# Mutating a nanobody against a DUF4365 domain-containing protein

The target was a DUF4365 domain-containing protein from Bacillales.

Target sequence: MQFVTTPGVERLGSRDWNLIITIVTRLYQDNEYFLSFEAKTGNTVVTDGNENHLCTIDKLIFPPYVKVWAIYGDDGNSKYYTFLLPEEY

Starting nanobody, numbered sequentially rather than by an antibody scheme: QVQLVESGGGLVQAGGSLRLSCAASGFTYGVWRMEWYRQAPGKEREGGAVASSSGHGTRYADSVKGRFTISRDNAKNTVYLQMNSLKPEDTAVYYCNVRTPAGGGGFEDYWGQGTQVTVSA

A model of the two together, with the target as the first chain:
Amino acid sequence: MQFVTTPGVERLGSRDWNLIITIVTRLYQDNEYFLSFEAKTGNTVVTDGNENHLCTIDKLIFPPYVKVWAIYGDDGNSKYYTFLLPEEY
Amino acid sequence: QVQLVESGGGLVQAGGSLRLSCAASGFTYGVWRMEWYRQAPGKEREGGAVASSSGHGTRYADSVKGRFTISRDNAKNTVYLQMNSLKPEDTAVYYCNVRTPAGGGGFEDYWGQGTQVTVSA
Repeated sequence: MQFVTTPGVERLGSRDWNLIITIVTRLYQDNEYFLSFEAKTGNTVVTDGNENHLCTIDKLIFPPYVKVWAIYGDDGNSKYYTFLLPEEY
Repeated sequence: QVQLVESGGGLVQAGGSLRLSCAASGFTYGVWRMEWYRQAPGKEREGGAVASSSGHGTRYADSVKGRFTISRDNAKNTVYLQMNSLKPEDTAVYYCNVRTPAGGGGFEDYWGQGTQVTVSA
């Protein structure tokens, strides 16, 4: 599994990628292929593509002014999640 | 092989309704952004989607808000555009678009061949 960032996500600066990869890998095992990360009251709420709650993390993973998506892809050679800003999509 | 197949276009009187469908096939994973665009006769395709369904939910151009509704059936990889209270100004070829992340941080766009909608006065 590869983890890929867009320029918009790279511009957010340093992130706790070990924690993020752990969360995404766990949700991949539950067949969650679209993930939305959004700050809520000092926490990070993760939802799927239909706004169903998946989990809540007791810290800010990304800045509170941004929503970040992680979208699964498979090009036949590699499996990956792309981290992107919604406006980049 | 990726394919987008639009259907449901036709001729309708002003005030009438039509339902467009776009069936997506050949994707190895879920399709998360599906949009409808339109191109009026003798004009360029409008620069923004008339209706969009994505992880942002649904969005509509101001000219169609309250009249058009986008919905999707994920089991069939199909998106629908319910068009109500149609006006002659809605006459166009309607195109389905899918955008997917490509590896390496880029994106790919796929387009259908379009379906004609004609609204008579």

Every structure and outcome below was computed, and none was measured.

## Design 1: T28K

Predicted affinity increased with T28K, in the binder's CDR1. The starting nanobody could not be placed reliably on the target, whereas this one could, although K28 itself made no consistent contact. A long-range attraction to the target's acidic D74 is plausible, but the contacts do not explain the gain. This design became the running best.

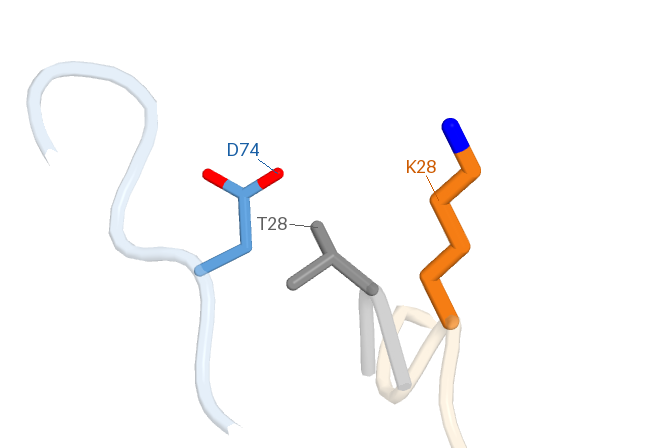
T28K beside target D74, with the old side chain in gray, the new one in orange and the target in blue. Throughout, dashed lines are the polar contacts of just the one model drawn; the discussion ignores those that don't recur across predictions.

## Design 2: P101Y

P101Y, in CDR3, was predicted to be very harmful. The proline had rested against target I71 and T82, with its backbone hydrogen-bonded to target Y80. With tyrosine there was no dependable binding mode. Proline is compact and restricts the backbone, so the swap may have both crowded the site and loosened the loop. P101 stayed.

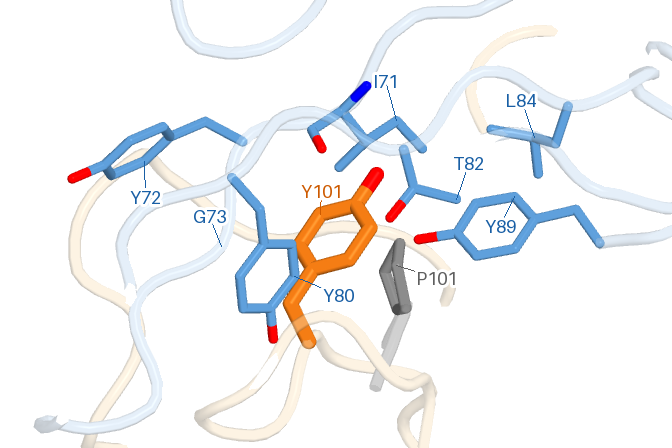
P101Y laid onto the earlier design's pose, among target I71, Y80, T82 and Y89.

## Design 3: K28T/R99N/T100I

Reverting position 28 while adding R99N/T100I in CDR3 was computed to be strongly unfavorable. Binder R99 had lain against target Y89 and made a backbone hydrogen bond to it, while K28 and T100 had no lasting partners. The variant's placement was uncertain. Asparagine offers an aromatic ring less surface than arginine does, but the reversion also undid the earlier gain, so the blame cannot be assigned. All three mutations were dropped.

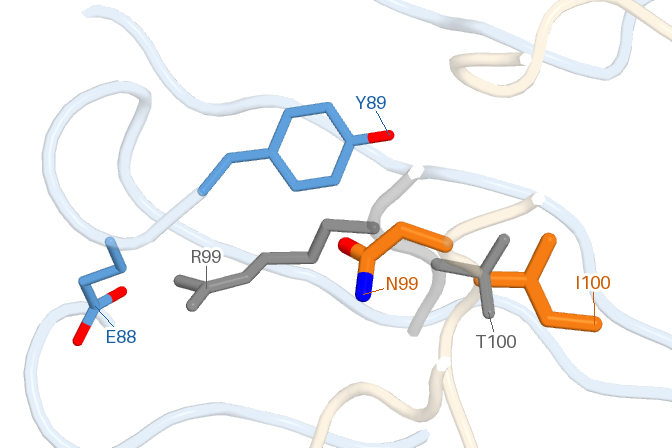
R99N/T100I near target E88 and Y89.

## Design 4: Y29H/G55R/A102Y/G103K

Y29H/G55R/A102Y/G103K, spread over all three CDRs, had a large positive predicted effect. In CDR1, Y29 had contacted target Y33, Y72 and D74. The smaller histidine lay along Y72, G73 and D74 instead. In CDR2, G55 had made no regular contact, whereas arginine reached target F34, G49 and W69 and donated hydrogen bonds to the backbone of D48 and G49.

In CDR3, A102 and G103 had only grazed target Y80. Y102 now touched and hydrogen-bonded to target D75, and its backbone bonded to target T82. K103 lay against target Y80 and formed a salt bridge with D75, an arrangement that suits lysine's hydrocarbon stem and charged tip.

Unchanged residues responded too. Binder K28 met target D74 and G76, and binder H56 bonded to the backbone of target P86, although P101 lost its backbone bond to target Y80. The gain belongs to the set, and all four mutations joined T28K in the running best.

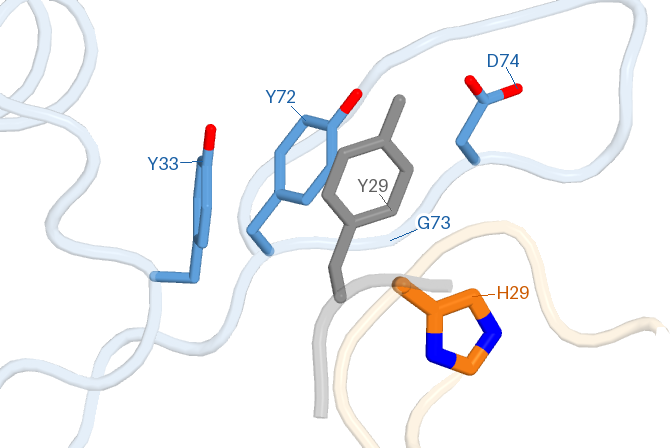
Y29H with target Y33, Y72, G73 and D74.

## Design 5: R55F/Y102L/G105A

With R55F in CDR2 and Y102L/G105A in CDR3, predicted affinity decreased sharply. F55 still covered target F34, G49 and W69, but its ring could not supply arginine's hydrogen bonds. L102 kept the backbone bond to target T82 and lost target D75, while A105 gave up glycine's faint contact with target V4 through P7.

Elsewhere, binder K28, H29 and K103 lost packing against target G76, D74 and D75, respectively. New contacts from binder W32 to target I71 and from K103 to target Q2 evidently did not compensate. A looser fit around the target's acidic stretch may explain the drop, though no mutation was isolated. The running best was unchanged.

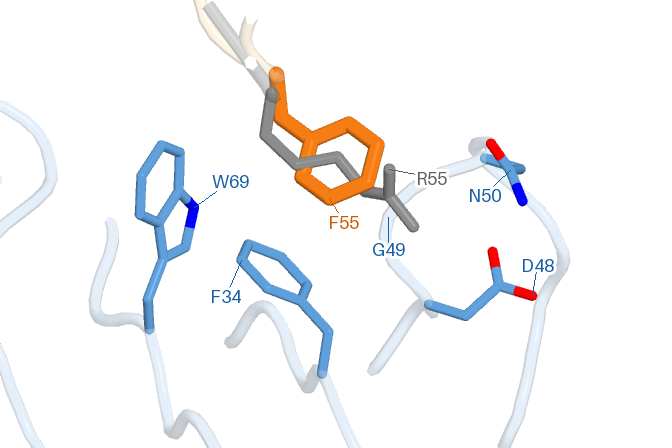
R55F beside target F34, D48, G49, N50 and W69.

## Design 6: K28E/R99F/G105R/F107Y

The predicted effect of K28E in CDR1 with R99F/G105R/F107Y in CDR3 was strongly negative. No convincing complex emerged, leaving only the old contacts as clues. K28E put a negative charge where lysine had met target D74. F107Y added a hydroxyl to a ring nestled against target L84, E88 and Y89, and R99F altered another partner of Y89. G105R introduced bulk where glycine had skimmed the target's N-terminal segment. Any of these could have contributed, and none was kept.

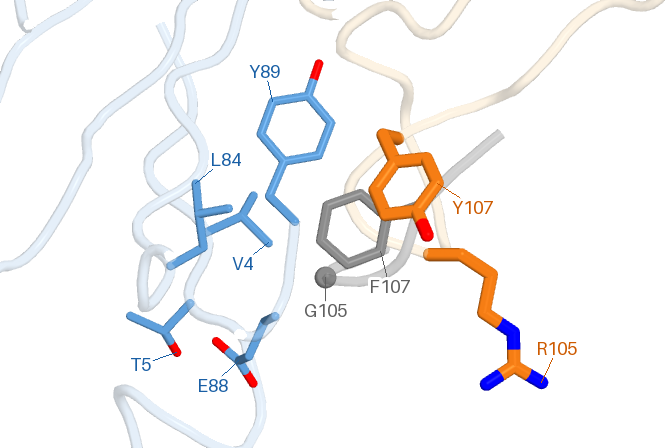
F107Y and G105R laid onto the earlier design's pose, with target V4, T5, L84, E88 and Y89.

## Design 7: T100A/G105A/F107L

The CDR3 combination T100A/G105A/F107L was computed to be highly unfavorable. T100 had only brushed target Y89, and G105 was similarly peripheral, but F107 had sat against target L84, E88 and Y89. The variant had no trustworthy orientation on the target. Losing the aromatic ring is one possible cause, and a change in loop shape from the alanines is another. The set was discarded.

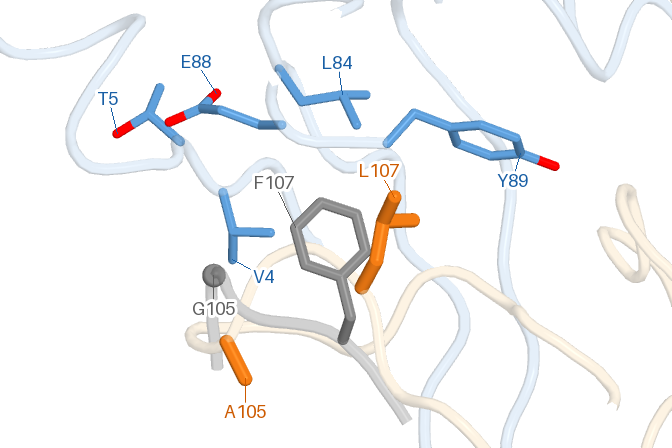
F107L and G105A with target V4, T5, L84, E88 and Y89.

## Design 8: H29F/R55G/K103R

H29F/R55G/K103R, one mutation in each CDR, was predicted to do considerable harm. The nanobody could no longer be positioned with confidence. H29F removed a polar ring from beside target Y72, G73 and D74, and R55G deleted the side chain that had reached target F34 and W69. K103R preserved the charge that had paired with target D75 but made the tip broader. Their effects cannot be separated, and the running best stood.

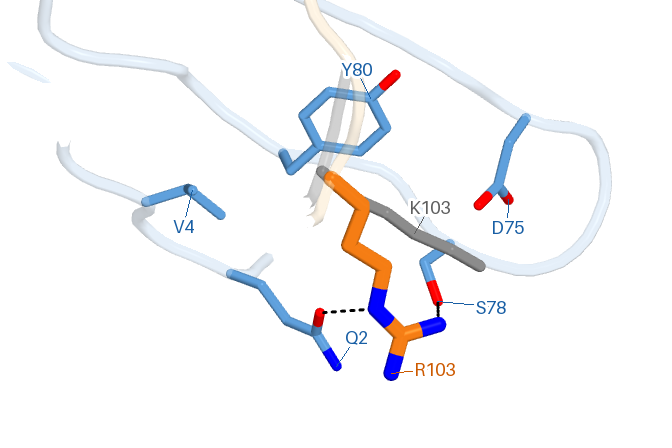
K103R among target Q2, V4, D75, S78 and Y80.

## Design 9: R55S/R99N/Y102W/G105F

Predicted affinity fell steeply when R55S in CDR2 was combined with R99N/Y102W/G105F in CDR3. No reliable pose remained to inspect. Serine and asparagine shortened side chains that had lain against target aromatics, F34 and W69 for the first and Y89 for the second. Tryptophan replaced the tyrosine that had bonded to target D75, and phenylalanine replaced a flexible glycine. Lost packing and added bulk are both plausible causes. Nothing was carried forward.

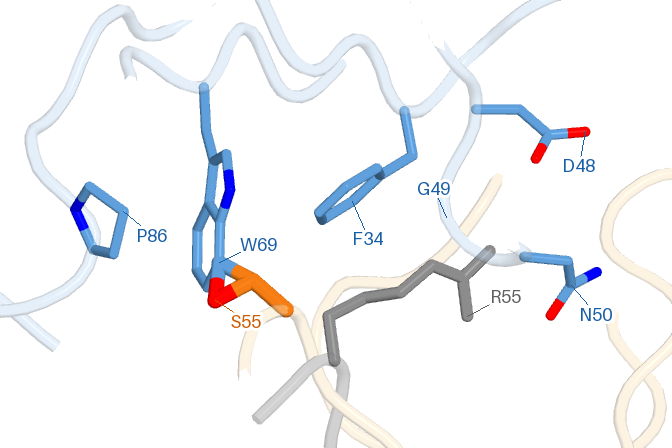
R55S with target F34, D48, G49, W69 and P86.

## Design 10: K28T/H29Y/F107L

Restoring the original CDR1 through K28T/H29Y, together with F107L, had a large negative predicted effect. T28 hardly reached target D74, where lysine had contacted both D74 and G76. Y29 returned to target Y33, Y72 and D74, giving up G73. In CDR3, L107 kept target Y89 but lost L84 and E88, and the unchanged Y102 let go of target D75. The interface thinned in separate places, so either loop could account for the decline. Design 4 remained the running best.

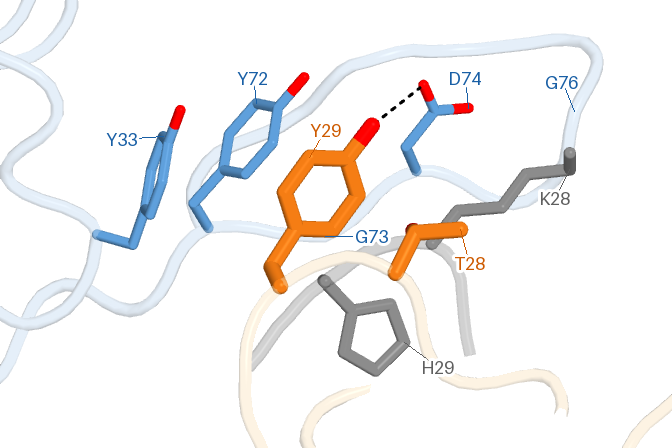
H29Y and K28T beside target Y33, Y72, G73, D74 and G76.

## Design 11: G106Y

On its own, G106Y in CDR3 was computed to be unfavorable. Neither residue made a persistent contact with the target, but the backbone hydrogen bond from binder Y102 to target T82 disappeared. Glycine allows backbone angles that other residues resist, so it may have helped to shape the loop without touching the target. G106 was retained.

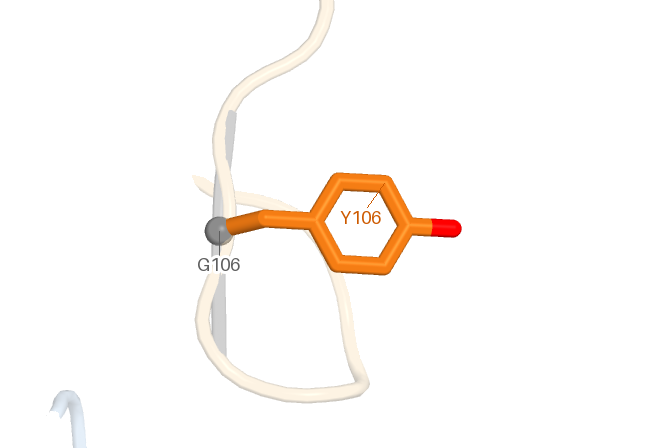
G106Y, with no target residue close enough to be drawn.

## Design 12: F107W

F107W in CDR3 decreased predicted affinity substantially. Tryptophan contacted target L84, E88 and Y89 just as phenylalanine had, yet binder Y102 again lost its backbone bond to target T82. The larger ring may have nudged the loop out of register, which would show how a mutation can keep its own partners while disturbing a neighbor's. F107 stayed in place.

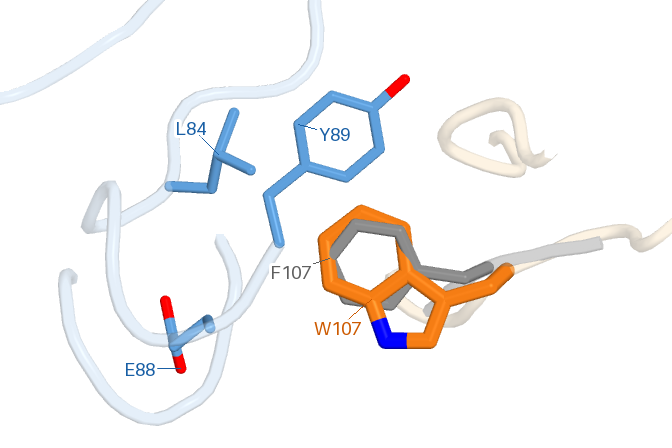
F107W against target L84, E88 and Y89.

## Design 13: P101D

The CDR3 mutation P101D was predicted to be severely harmful. In the running best, proline fitted against target I71, T82 and Y89, and with aspartate no credible binding mode was found. Burying a carboxylate against this largely nonpolar surface would be costly. Since uncharged tyrosine had also fared badly, the shared cause was more likely the loss of proline's shape and rigidity. The mutation was dropped.

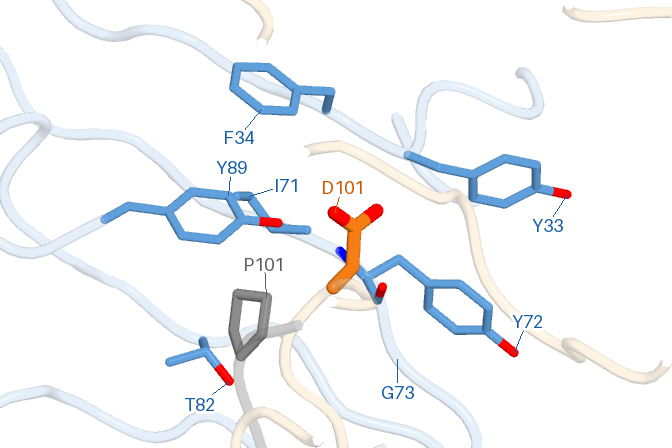
P101D laid onto the earlier design's pose, near target Y33, F34, I71, T82 and Y89.

## Design 14: R55I

R55I in CDR2 was predicted to be harmless, leaving the design about level with the running best. Isoleucine kept the packing on target F34 and W69 but lost the contact with G49 and the hydrogen bonds to the D48 and G49 backbone. Binder W32 also traded target Y33 for Y89.

Those hydrogen bonds therefore seem dispensable when a suitable nonpolar side chain covers the aromatics. F55 had covered them too, which hints that the drop in design 5 came from its other mutations, although phenylalanine was never tested alone. With no gain from the swap, R55 was kept.

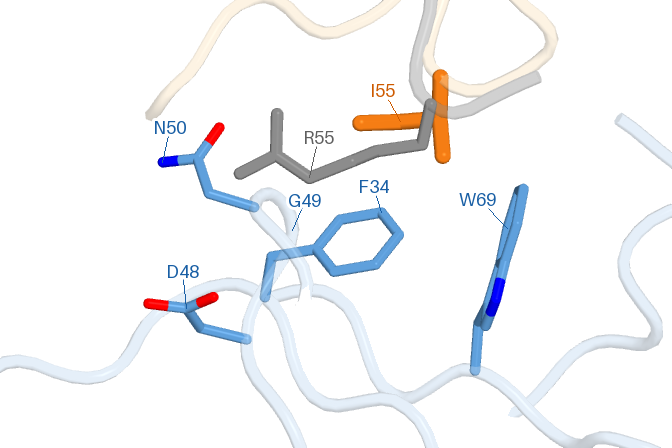
R55I beside target F34, D48, G49, N50 and W69.

## Design 15: K28R/Y102D/G104A

K28R in CDR1 with Y102D/G104A in CDR3 was computed to be favorable. R28 preserved the positive charge and the contacts with target D74 and G76. D102 lost tyrosine's interactions with target D75 but kept the backbone bond to target T82. A104 lightly touched target V4, where glycine had no regular partner.

These contacts do not readily explain the improvement, and no single mutation can take the credit. They do suggest that tyrosine's bond to D75 was not essential. All three mutations entered the running best.

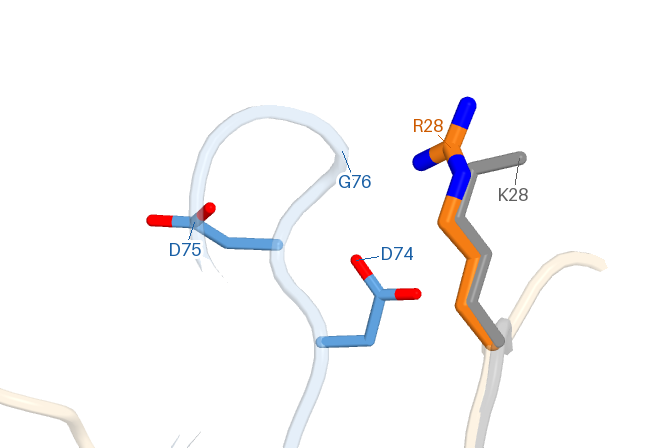
K28R with target D74, D75 and G76.

## Design 16: P101K

For P101K in CDR3, the predicted effect was strongly negative. Proline had still been seated on target I71, T82 and Y89, and the lysine variant had no well-defined placement. Aromatic, acidic and basic replacements had now all behaved alike, which points to a need for proline's compact ring and constrained backbone. The running best kept P101.

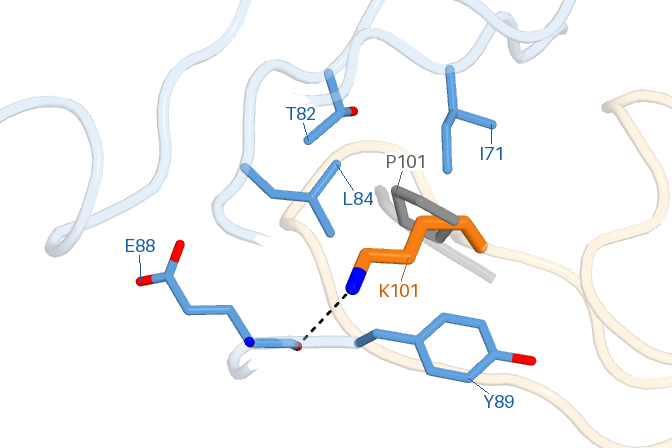
P101K laid onto the earlier design's pose, among target I71, T82, L84, E88 and Y89.

## Design 17: D102E

D102E in CDR3 brought a large decrease in predicted affinity. Aspartate's contact had been a backbone hydrogen bond to target T82, yet adding one methylene left the whole pose uncertain. The charge was unchanged, and the much larger tyrosine had been accommodated earlier, so neither charge nor size alone accounts for this. Aspartate might support the local loop conformation, but the contacts leave the result unexplained. D102 was kept.

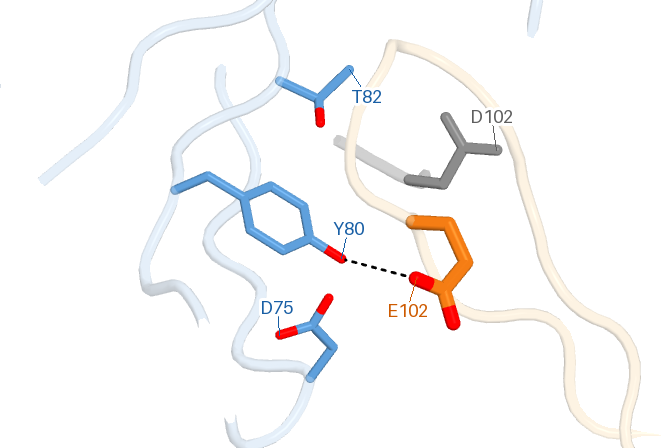
D102E near target D75, Y80 and T82.

## The final design and what the target wants

The overall best was design 15, which carried T28R/Y29H/G55R/A102D/G103K/G104A relative to the start. Its predicted affinity was far higher than the starting nanobody's, and its interface was modelled with confidence.

Final sequence: QVQLVESGGGLVQAGGSLRLSCAASGFRHGVWRMEWYRQAPGKEREGGAVASSSRHGTRYADSVKGRFTISRDNAKNTVYLQMNSLKPEDTAVYYCNVRTPDKAGGFEDYWGQGTQVTVSA

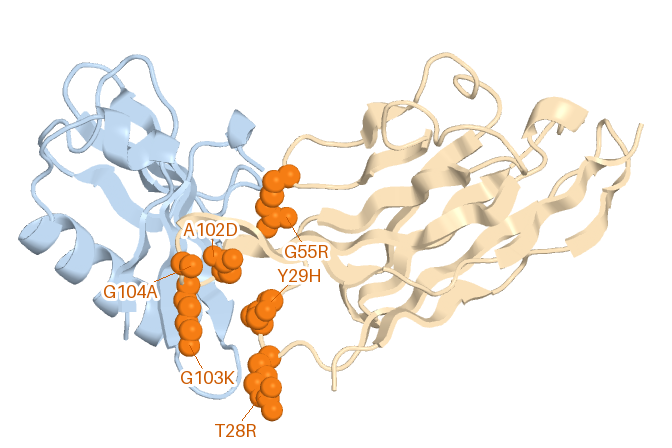
The whole final complex, with the target in pale blue, the binder in pale orange and the side chains that differ from the start as orange spheres.

The predictions favor positive charge facing the target's acidic D74 and D75. That means arginine or lysine at binder position 28, and lysine at 103, which in the final model paired with target D75, lay on Y80 and hydrogen-bonded to S78. Histidine at binder position 29 fitted alongside target Y72 through D74, although neither H29 nor K103 was tested alone.

They also favor covering the target's aromatic and nonpolar surfaces. Binder position 55 accepted arginine or isoleucine against target F34 and W69. Nearby, binder W32 sat on target Y33 and F34, and binder H56 on target W69 and P86. Target Y89 was surrounded by binder R33, R99, P101 and F107. The clearest preferences were for proline at 101, against target I71 and T82, and phenylalanine at 107, against target L84 and E88.

Finally, the predictions favor a CDR3 that keeps the backbone of position 102 bonded to target T82, as it did with aspartate or tyrosine. They argue against replacing binder P101, enlarging F107, putting bulk at G106 or removing the positive charge at position 28. Even conservative swaps deserve caution in CDR3, since F107W and D102E each carried a large predicted cost.